Nanobody designs against MhqR

The target is the bacterial HTH-type transcriptional regulator MhqR.

Target sequence: MFDRRIDTFGRLLEVRARLDREFGQSLEESHDLSHTWFEVLLRIGRADEERLKMCDLANEIALTTGGVTRLVDRMVDAGYILRVPSPSDRRVQFIELTDTGRTLLEDACDTHLGDLEDQMFSRLTRSEAEQLDALLEKLR

Starting nanobody, numbered sequentially along the chain like the target: QVQLVESGGGLVQPGRSLRLSCAASGYSIRYYPAAWYRQAPGKQRELVASIMASGRTEYADSVKGRFTISRDNGKNTVYLQMNSLKPEDTAVYYCNVKGKGYWGQGTQVTVSS

Backbone model:
Amino acid sequence: MFDRRIDTFGRLLEVRARLDREFGQSLEESHDLSHTWFEVLLRIGRADEERLKMCDLANEIALTTGGVTRLVDRMVDAGYILRVPSPSDRRVQFIELTDTGRTLLEDACDTHLGDLEDQMFSRLTRSEAEQLDALLEKLR
Amino acid sequence: QVQLVESGGGLVQPGRSLRLSCAASGYSIRYYPAAWYRQAPGKQRELVASIMASGRTEYADSVKGRFTISRDNGKNTVYLQMNSLKPEDTAVYYCNVKGKGYWGQGTQVTVSS
């Protein structure tokens, strides 16, 4: 608006918002899966030993303890995840993927790769994609 | 411009086989679930078979064991092998590649003595 740096950040926000919307719509249509539920499945799948503490999930997705509990309860009821108590501390709860949840995550990741190609990487050369990744790494 | 074109339908006697093809153009089907649906006159469109990008398949109970869905990503094509056809399989068959809501025009299958 008044400065190219403000304009550049504005473009980043606009691109992020568009991609979030497109990816969320695609996941809903292909898998009846919300973007939030996909994010939870993905975080569990990427976690060490494919299990994630409830408190870590709450911090990572910036929800209250009550909000995370409700989200997890709904996903448990759907059969995608399960709660596992820690052997060393009964008060610590982990969440893990069920076989059904893992299958859904794998299928959804395939769709997500297609969406990334269609909505993002097809617009870039290989060199531009590499430059983008390097620039984002600098800012992380 | 995305297109899906179904082919391979026709009139056949009960117990015979047909192979339907769904050729996609304008984008790659490689990453997306695909499905075959059918619609008989006066009835709602129903799912017949689906296949994930991974190759994992699911079938309606009415066709399980007789129909096989497959995909060839190199040809950008989805197939439905229909064996042991029955008169109740008579319908227009549509392919669908999910994610973007793409549908073909359909191909008629008629199973009749």

All structures and binding effects here are model predictions, not experimental findings.

The first design is Y31S+M52H. In the starting nanobody, Tyr31 in CDR1 rests on the target's Leu113 and Gly114, and Met52 in CDR2 lies against the target's Asp107. In our computational screen, the pair is predicted to weaken binding, and it is not kept. The model cannot place the variant with confidence. Serine may be too small to cover Leu113, but either mutation could be responsible.

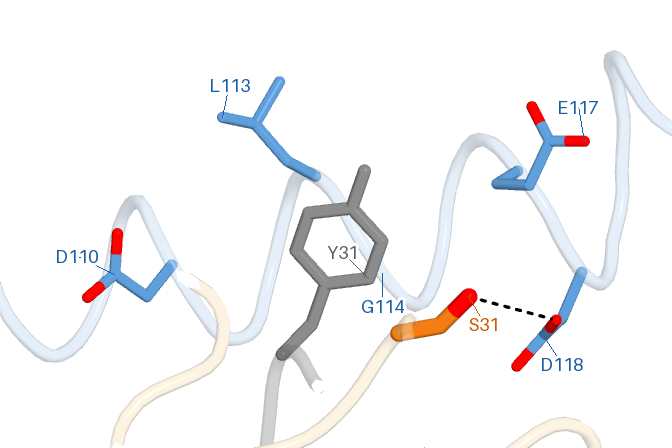
Y31S near the target's Leu113 and Gly114, with the old side chain in gray, the new one in orange and target residues in blue. Throughout, dashed lines are the polar contacts of just the one model drawn; the text follows the consensus of the predictions, so the two can differ.

R56V changes a CDR2 arginine that leans on the target's Thr103 and forms a salt bridge with Asp107. The thing to know about R56V is that it weakens the predicted interaction, so the starting sequence remains the working design. No reliable pose emerges. Valine is short and uncharged, and losing the link to Asp107 is the likely cost.

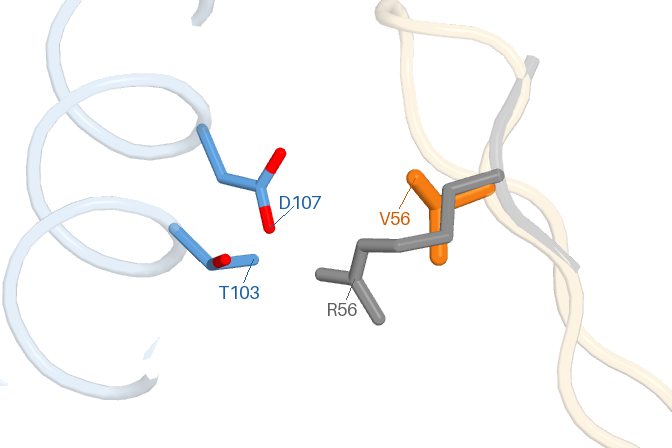
R56V, overlaid on the earlier design's pose, with the target's Thr103 and Asp107.

Y31W puts a larger ring in place of the tyrosine that covers the target's Leu113 and Gly114. With this mutation, the modelled interaction is essentially undisturbed, and the working design keeps Tyr31. Tryptophan sits on the same residues, which suggests that the patch has room for a bigger ring but little more to offer it.

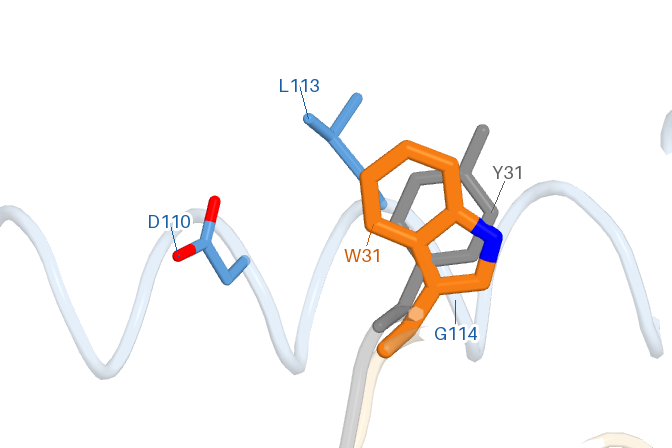
Y31W with the target's Asp110, Leu113 and Gly114.

M52Q replaces the methionine lying against the target's Asp107. The screen predicts stronger binding, and this becomes the working design. Gln52 occupies the same spot, where a polar amide probably suits a carboxylate neighbor better than a thioether does. Other contacts shift too. The binder's Tyr32 gains a hydrogen bond to Asp118, and Lys98 gains a salt bridge to Asp115 while ceasing to pack against Ser30. Arg56 comes away from Thr103, and Lys100 loses its salt bridge to Asp118. The benefit may therefore come partly from a resettling of the whole interface.

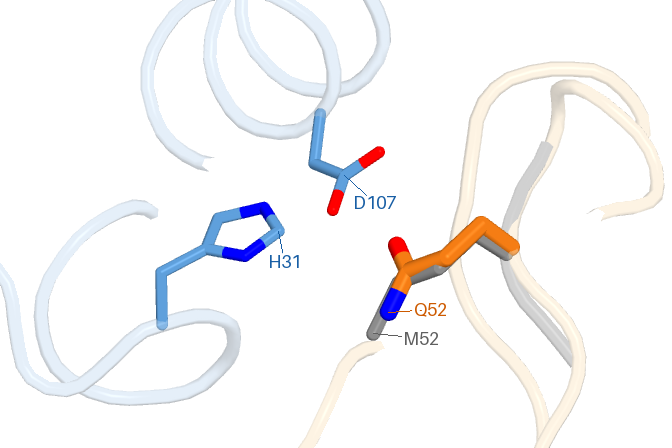
M52Q with the target's His31 and Asp107.

R56H changes the arginine that still pairs with the target's Asp107. What matters about R56H is that it greatly weakens the predicted interaction, and it is discarded. The model finds no dependable placement. Histidine is shorter than arginine and mostly neutral, so, as with valine, the inference is that Asp107 needs a long, positively charged partner here.

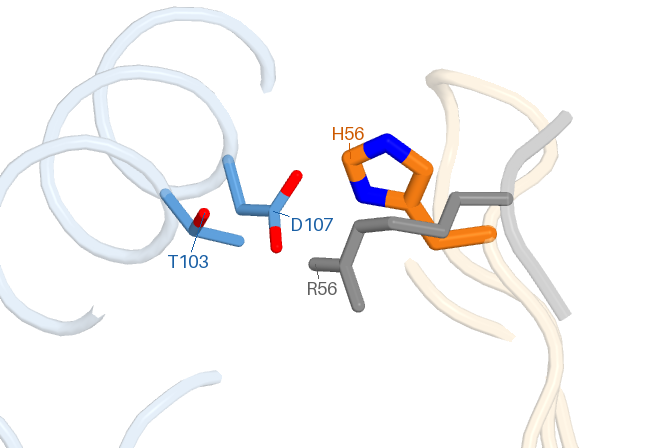
R56H with the target's Thr103 and Asp107.

K98R alters a CDR3 lysine that has a salt bridge to the target's Asp115 and a backbone hydrogen bond to Ser30. The computed interaction is about the same after this mutation, and Lys98 stays. Arg98 only grazes Ser26, Glu29, Ser30 and Asp115. The binder's Tyr31 gains a backbone-to-backbone hydrogen bond with Thr111, while Tyr32 loses its bond to Asp118. These changes may offset one another, or keeping a positive charge here may matter more than its exact contacts.

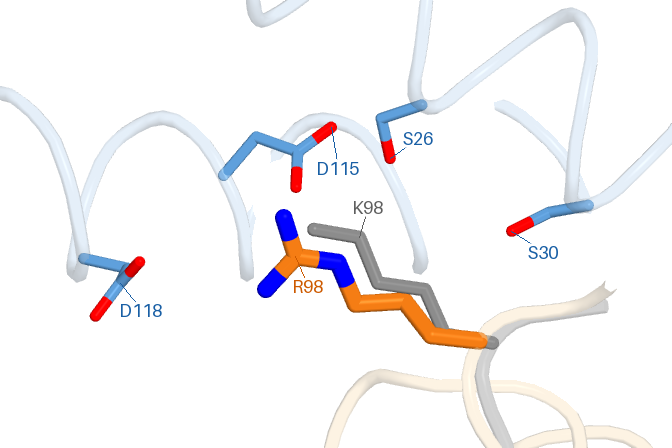
K98R with the target's Ser26, Ser30, Asp115 and Asp118.

A53D replaces a small CDR2 residue that sits against the target's Asp110. In the screen, A53D is predicted to weaken binding severely, so Ala53 is retained. The variant has no convincing pose. The likely reason is repulsion, since the new carboxylate would be pressed against Asp110 with Asp107 close by.

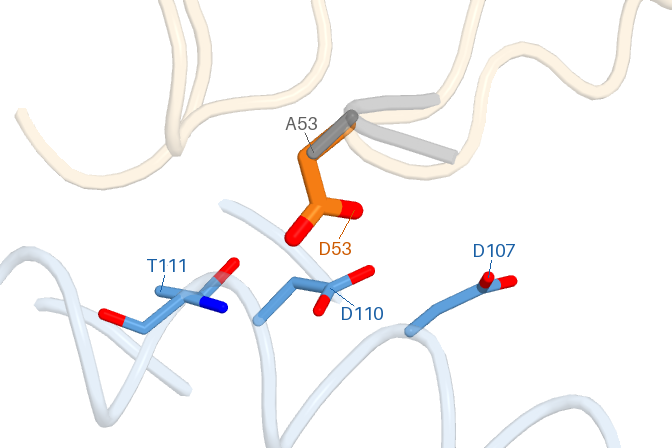
A53D, overlaid on the earlier design's pose, with the target's Asp107, Asp110 and Thr111.

G101R adds a side chain at a CDR3 glycine that just brushes the target's Glu29. The point to take from G101R is that it strengthens the predicted interaction, and it joins M52Q in the working design. Arg101 lies along Glu29 and forms a salt bridge with it. A long, positive side chain appears to make use of an acidic group that glycine could not engage.

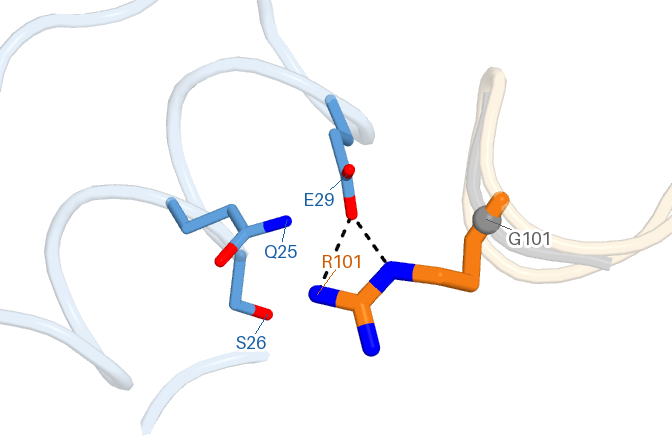
G101R with the target's Gln25, Ser26 and Glu29.

Y32I+G99E changes CDR1 and CDR3 together. The binder's Tyr32 rests on the target's Thr111 and Gly114, with hydrogen bonds to the backbone of Gly114 and Asp115 and to the Asp115 side chain. Gly99 makes only light contact with the target's Glu29 and Ser30. Due to this pair, the modelled interaction is badly undermined, and neither mutation is kept. No trustworthy pose is found. Isoleucine lacks tyrosine's flat ring, and glutamate brings a negative charge near Glu29, but this design cannot separate the two effects.

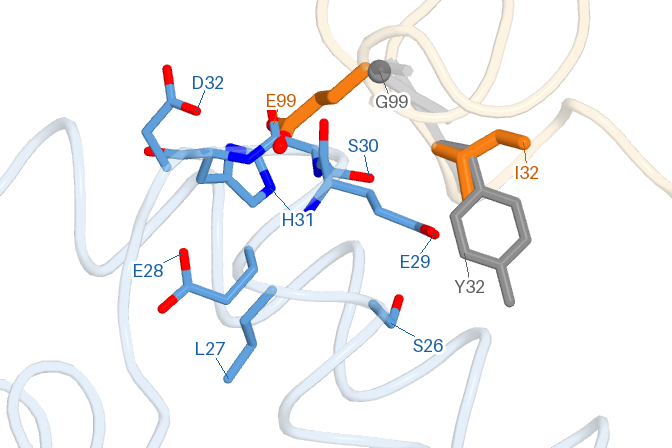
Y32I+G99E, overlaid on the earlier design's pose, with target residues Ser26 through Asp32.

Y32F removes only the hydroxyl from that tyrosine, which sits on the target's Thr111 and Gly114 and hydrogen bonds around Asp115. The screen predicts roughly unchanged binding, and the working design keeps Tyr32. Phe32 still covers Thr111 and Gly114 but makes none of the hydrogen bonds. This suggests that the ring supplies most of what the position contributes.

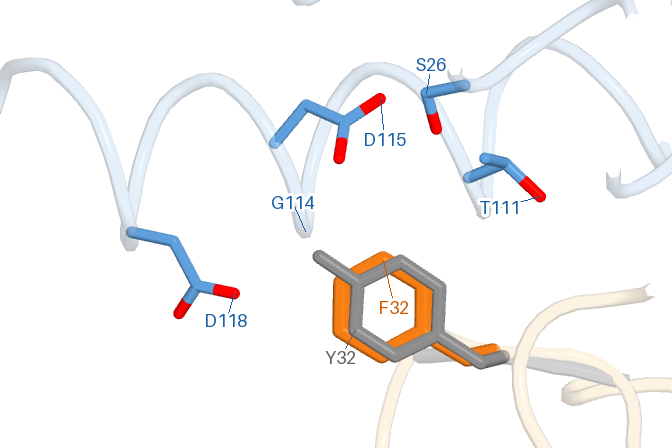
Y32F with the target's Thr111, Gly114, Asp115 and Asp118.

Y27G+Y31H replaces two CDR1 tyrosines. Tyr27 has no consistent contact with the target, while Tyr31 lies on Leu113 and Gly114. The thing to know about this pair is that it strengthens the predicted interaction, and both mutations enter the working design. Gly27 likewise has no lasting contact, and His31 covers the same patch as tyrosine did. The new contacts are in CDR3, where Lys98 and Arg101 each gain a salt bridge to the target's Glu22. A change in CDR1 may let the nanobody settle differently, but neither mutation can be credited alone.

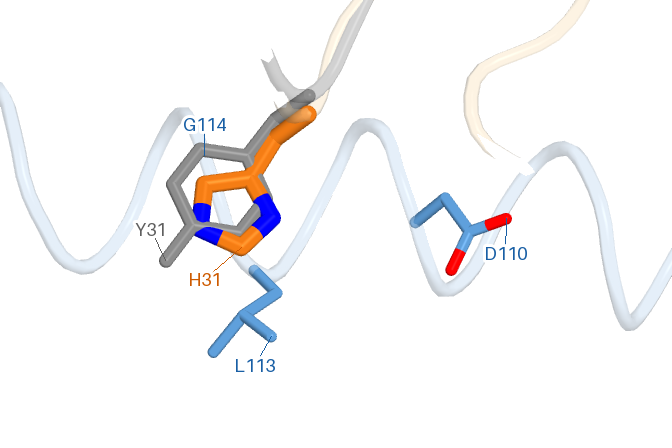
Y31H with the target's Asp110, Leu113 and Gly114.

P33A changes the proline at the end of CDR1, which presses against the target's Ser30. Due to P33A, the computed interaction is undermined, so proline stays. Ala33 has no stable contact with the target. Proline probably provides the bulk to reach Ser30, and it may also stiffen the backbone beside the binder's Tyr32.

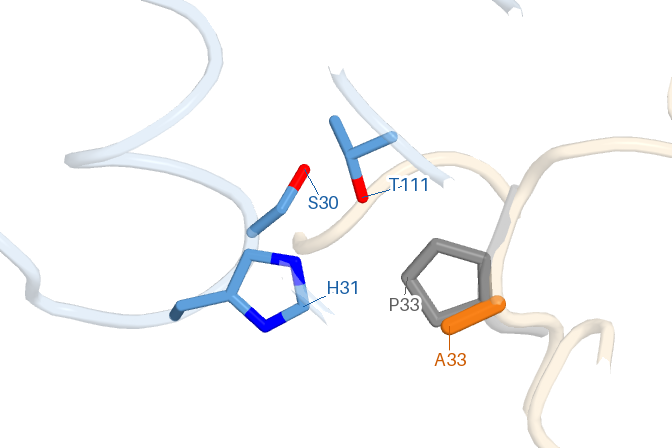
P33A with the target's Ser30, His31 and Thr111.

G99A adds a methyl group to the CDR3 glycine that skims the target's Glu29 and Ser30. In our screen, G99A is predicted to weaken binding, and it is not carried forward. Ala99 packs against Ser30, and the binder's His31 gains a backbone-to-backbone hydrogen bond with Thr111, so the contacts do not explain the loss. The loop may need glycine's backbone freedom or its close approach to the target.

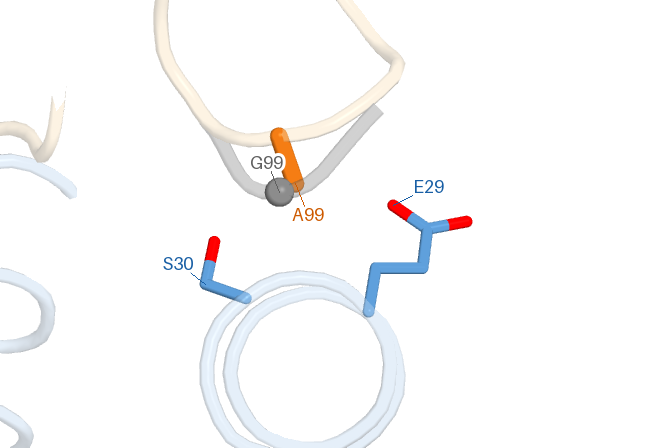
G99A with the target's Glu29 and Ser30.

K98D reverses the charge of a lysine that now forms salt bridges with the target's Glu22 and Asp115, along with its backbone hydrogen bond to Ser30. The main point about K98D is that it sharply weakens the predicted interaction, and it is dropped. The model cannot settle on a pose. An aspartate between these acidic residues would turn attraction into repulsion, which fits the earlier tolerance for arginine.

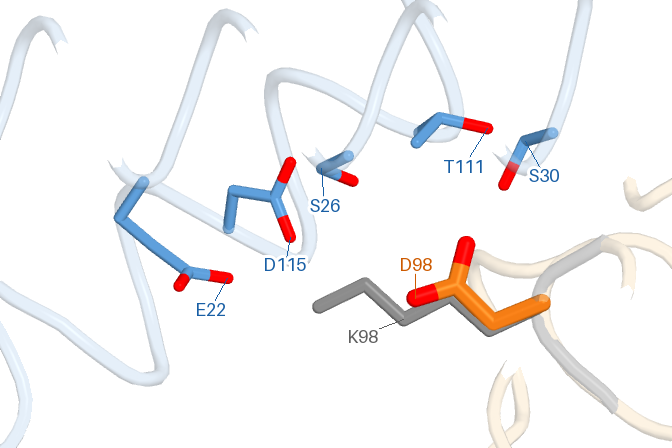
K98D, overlaid on the earlier design's pose, with the target's Glu22, Ser30 and Asp115.

G99K puts a long, positive side chain at the glycine beside the target's Glu29 and Ser30. With G99K, the modelled interaction is weakened, and the working design keeps Gly99. Lys99 lies against Ser30 without forming a salt bridge to Glu29. The binder's Lys98 gains a hydrogen bond to the target's Ser26, and Lys100 a salt bridge to Asp32, but Lys98 and Arg101 both lose Glu22. As with alanine, a side chain here seems to disturb how CDR3 sits, even when its charge suits the surface.

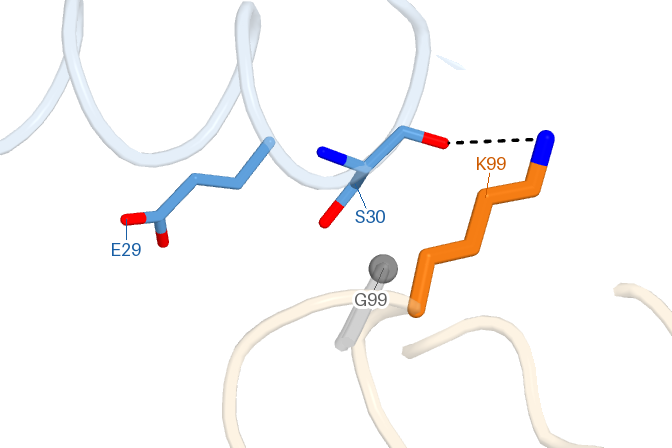
G99K with the target's Glu29 and Ser30.

S54K+G99M changes two residues at the margin of contact, CDR2's Ser54 near the target's Asp107 and Asp110, and Gly99 near Glu29 and Ser30. The screen predicts much weaker binding, and the working design is unchanged. Lys54 packs on Asp110 and forms a salt bridge with it, and Met99 meets Ser30, but Lys98 loses its bridge to Glu22. The other results at position 99 make methionine a plausible culprit, though the effect of S54K alone is unknown.

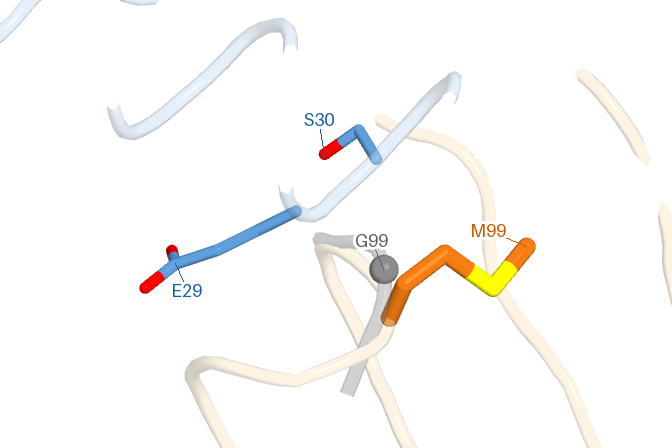
G99M with the target's Glu29 and Ser30.

The best design overall carries Y27G+Y31H+M52Q+G101R. It is predicted to bind far better than the starting nanobody, and its modelled interface is moderately confident.

Final sequence: QVQLVESGGGLVQPGRSLRLSCAASGGSIRHYPAAWYRQAPGKQRELVASIQASGRTEYADSVKGRFTISRDNGKNTVYLQMNSLKPEDTAVYYCNVKGKRYWGQGTQVTVSS

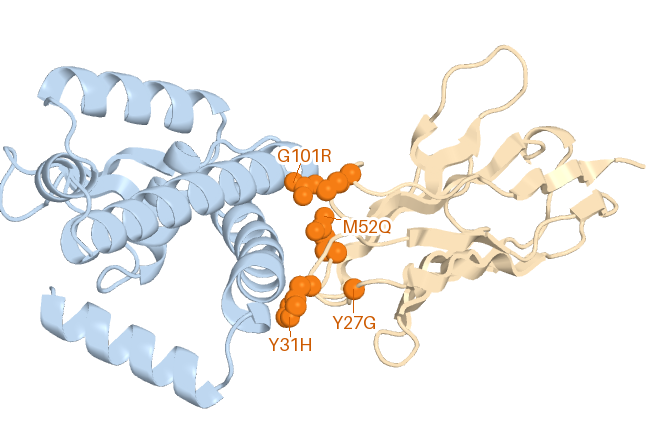
The whole final complex, with the target in pale blue, the binder in pale orange and the side chains that differ from the start as orange spheres.

On this acidic, helical face of MhqR, the predictions favor long, positive side chains at particular binder positions. Arg56 pairs with the target's Asp107, Lys98 with Glu22 and Asp115, and Arg101 with Glu22 and Glu29. Arginine is tolerated at 98, whereas neither valine nor histidine can stand in at 56.

They also favor rings in CDR1. Position 31 covers the target's Leu113 and Gly114, where tyrosine and tryptophan perform alike and histidine, introduced together with Gly27, appears in the best design. Position 32 covers Thr111 and Gly114, and phenylalanine does about as well as tyrosine despite giving up the hydrogen bonds. Proline is preferred to alanine at 33, against the target's Ser30. In CDR2, the model prefers polar glutamine to methionine at 52, beside Asp107, and small, neutral alanine to aspartate at 53, against Asp110.

The predictions argue against acidic residues at binder positions 53 and 98, and against replacing Gly99, since every design with a side chain there fares worse. They also caution against judging a mutation by its new contacts alone, because added packing or a new salt bridge can accompany weaker predicted binding overall.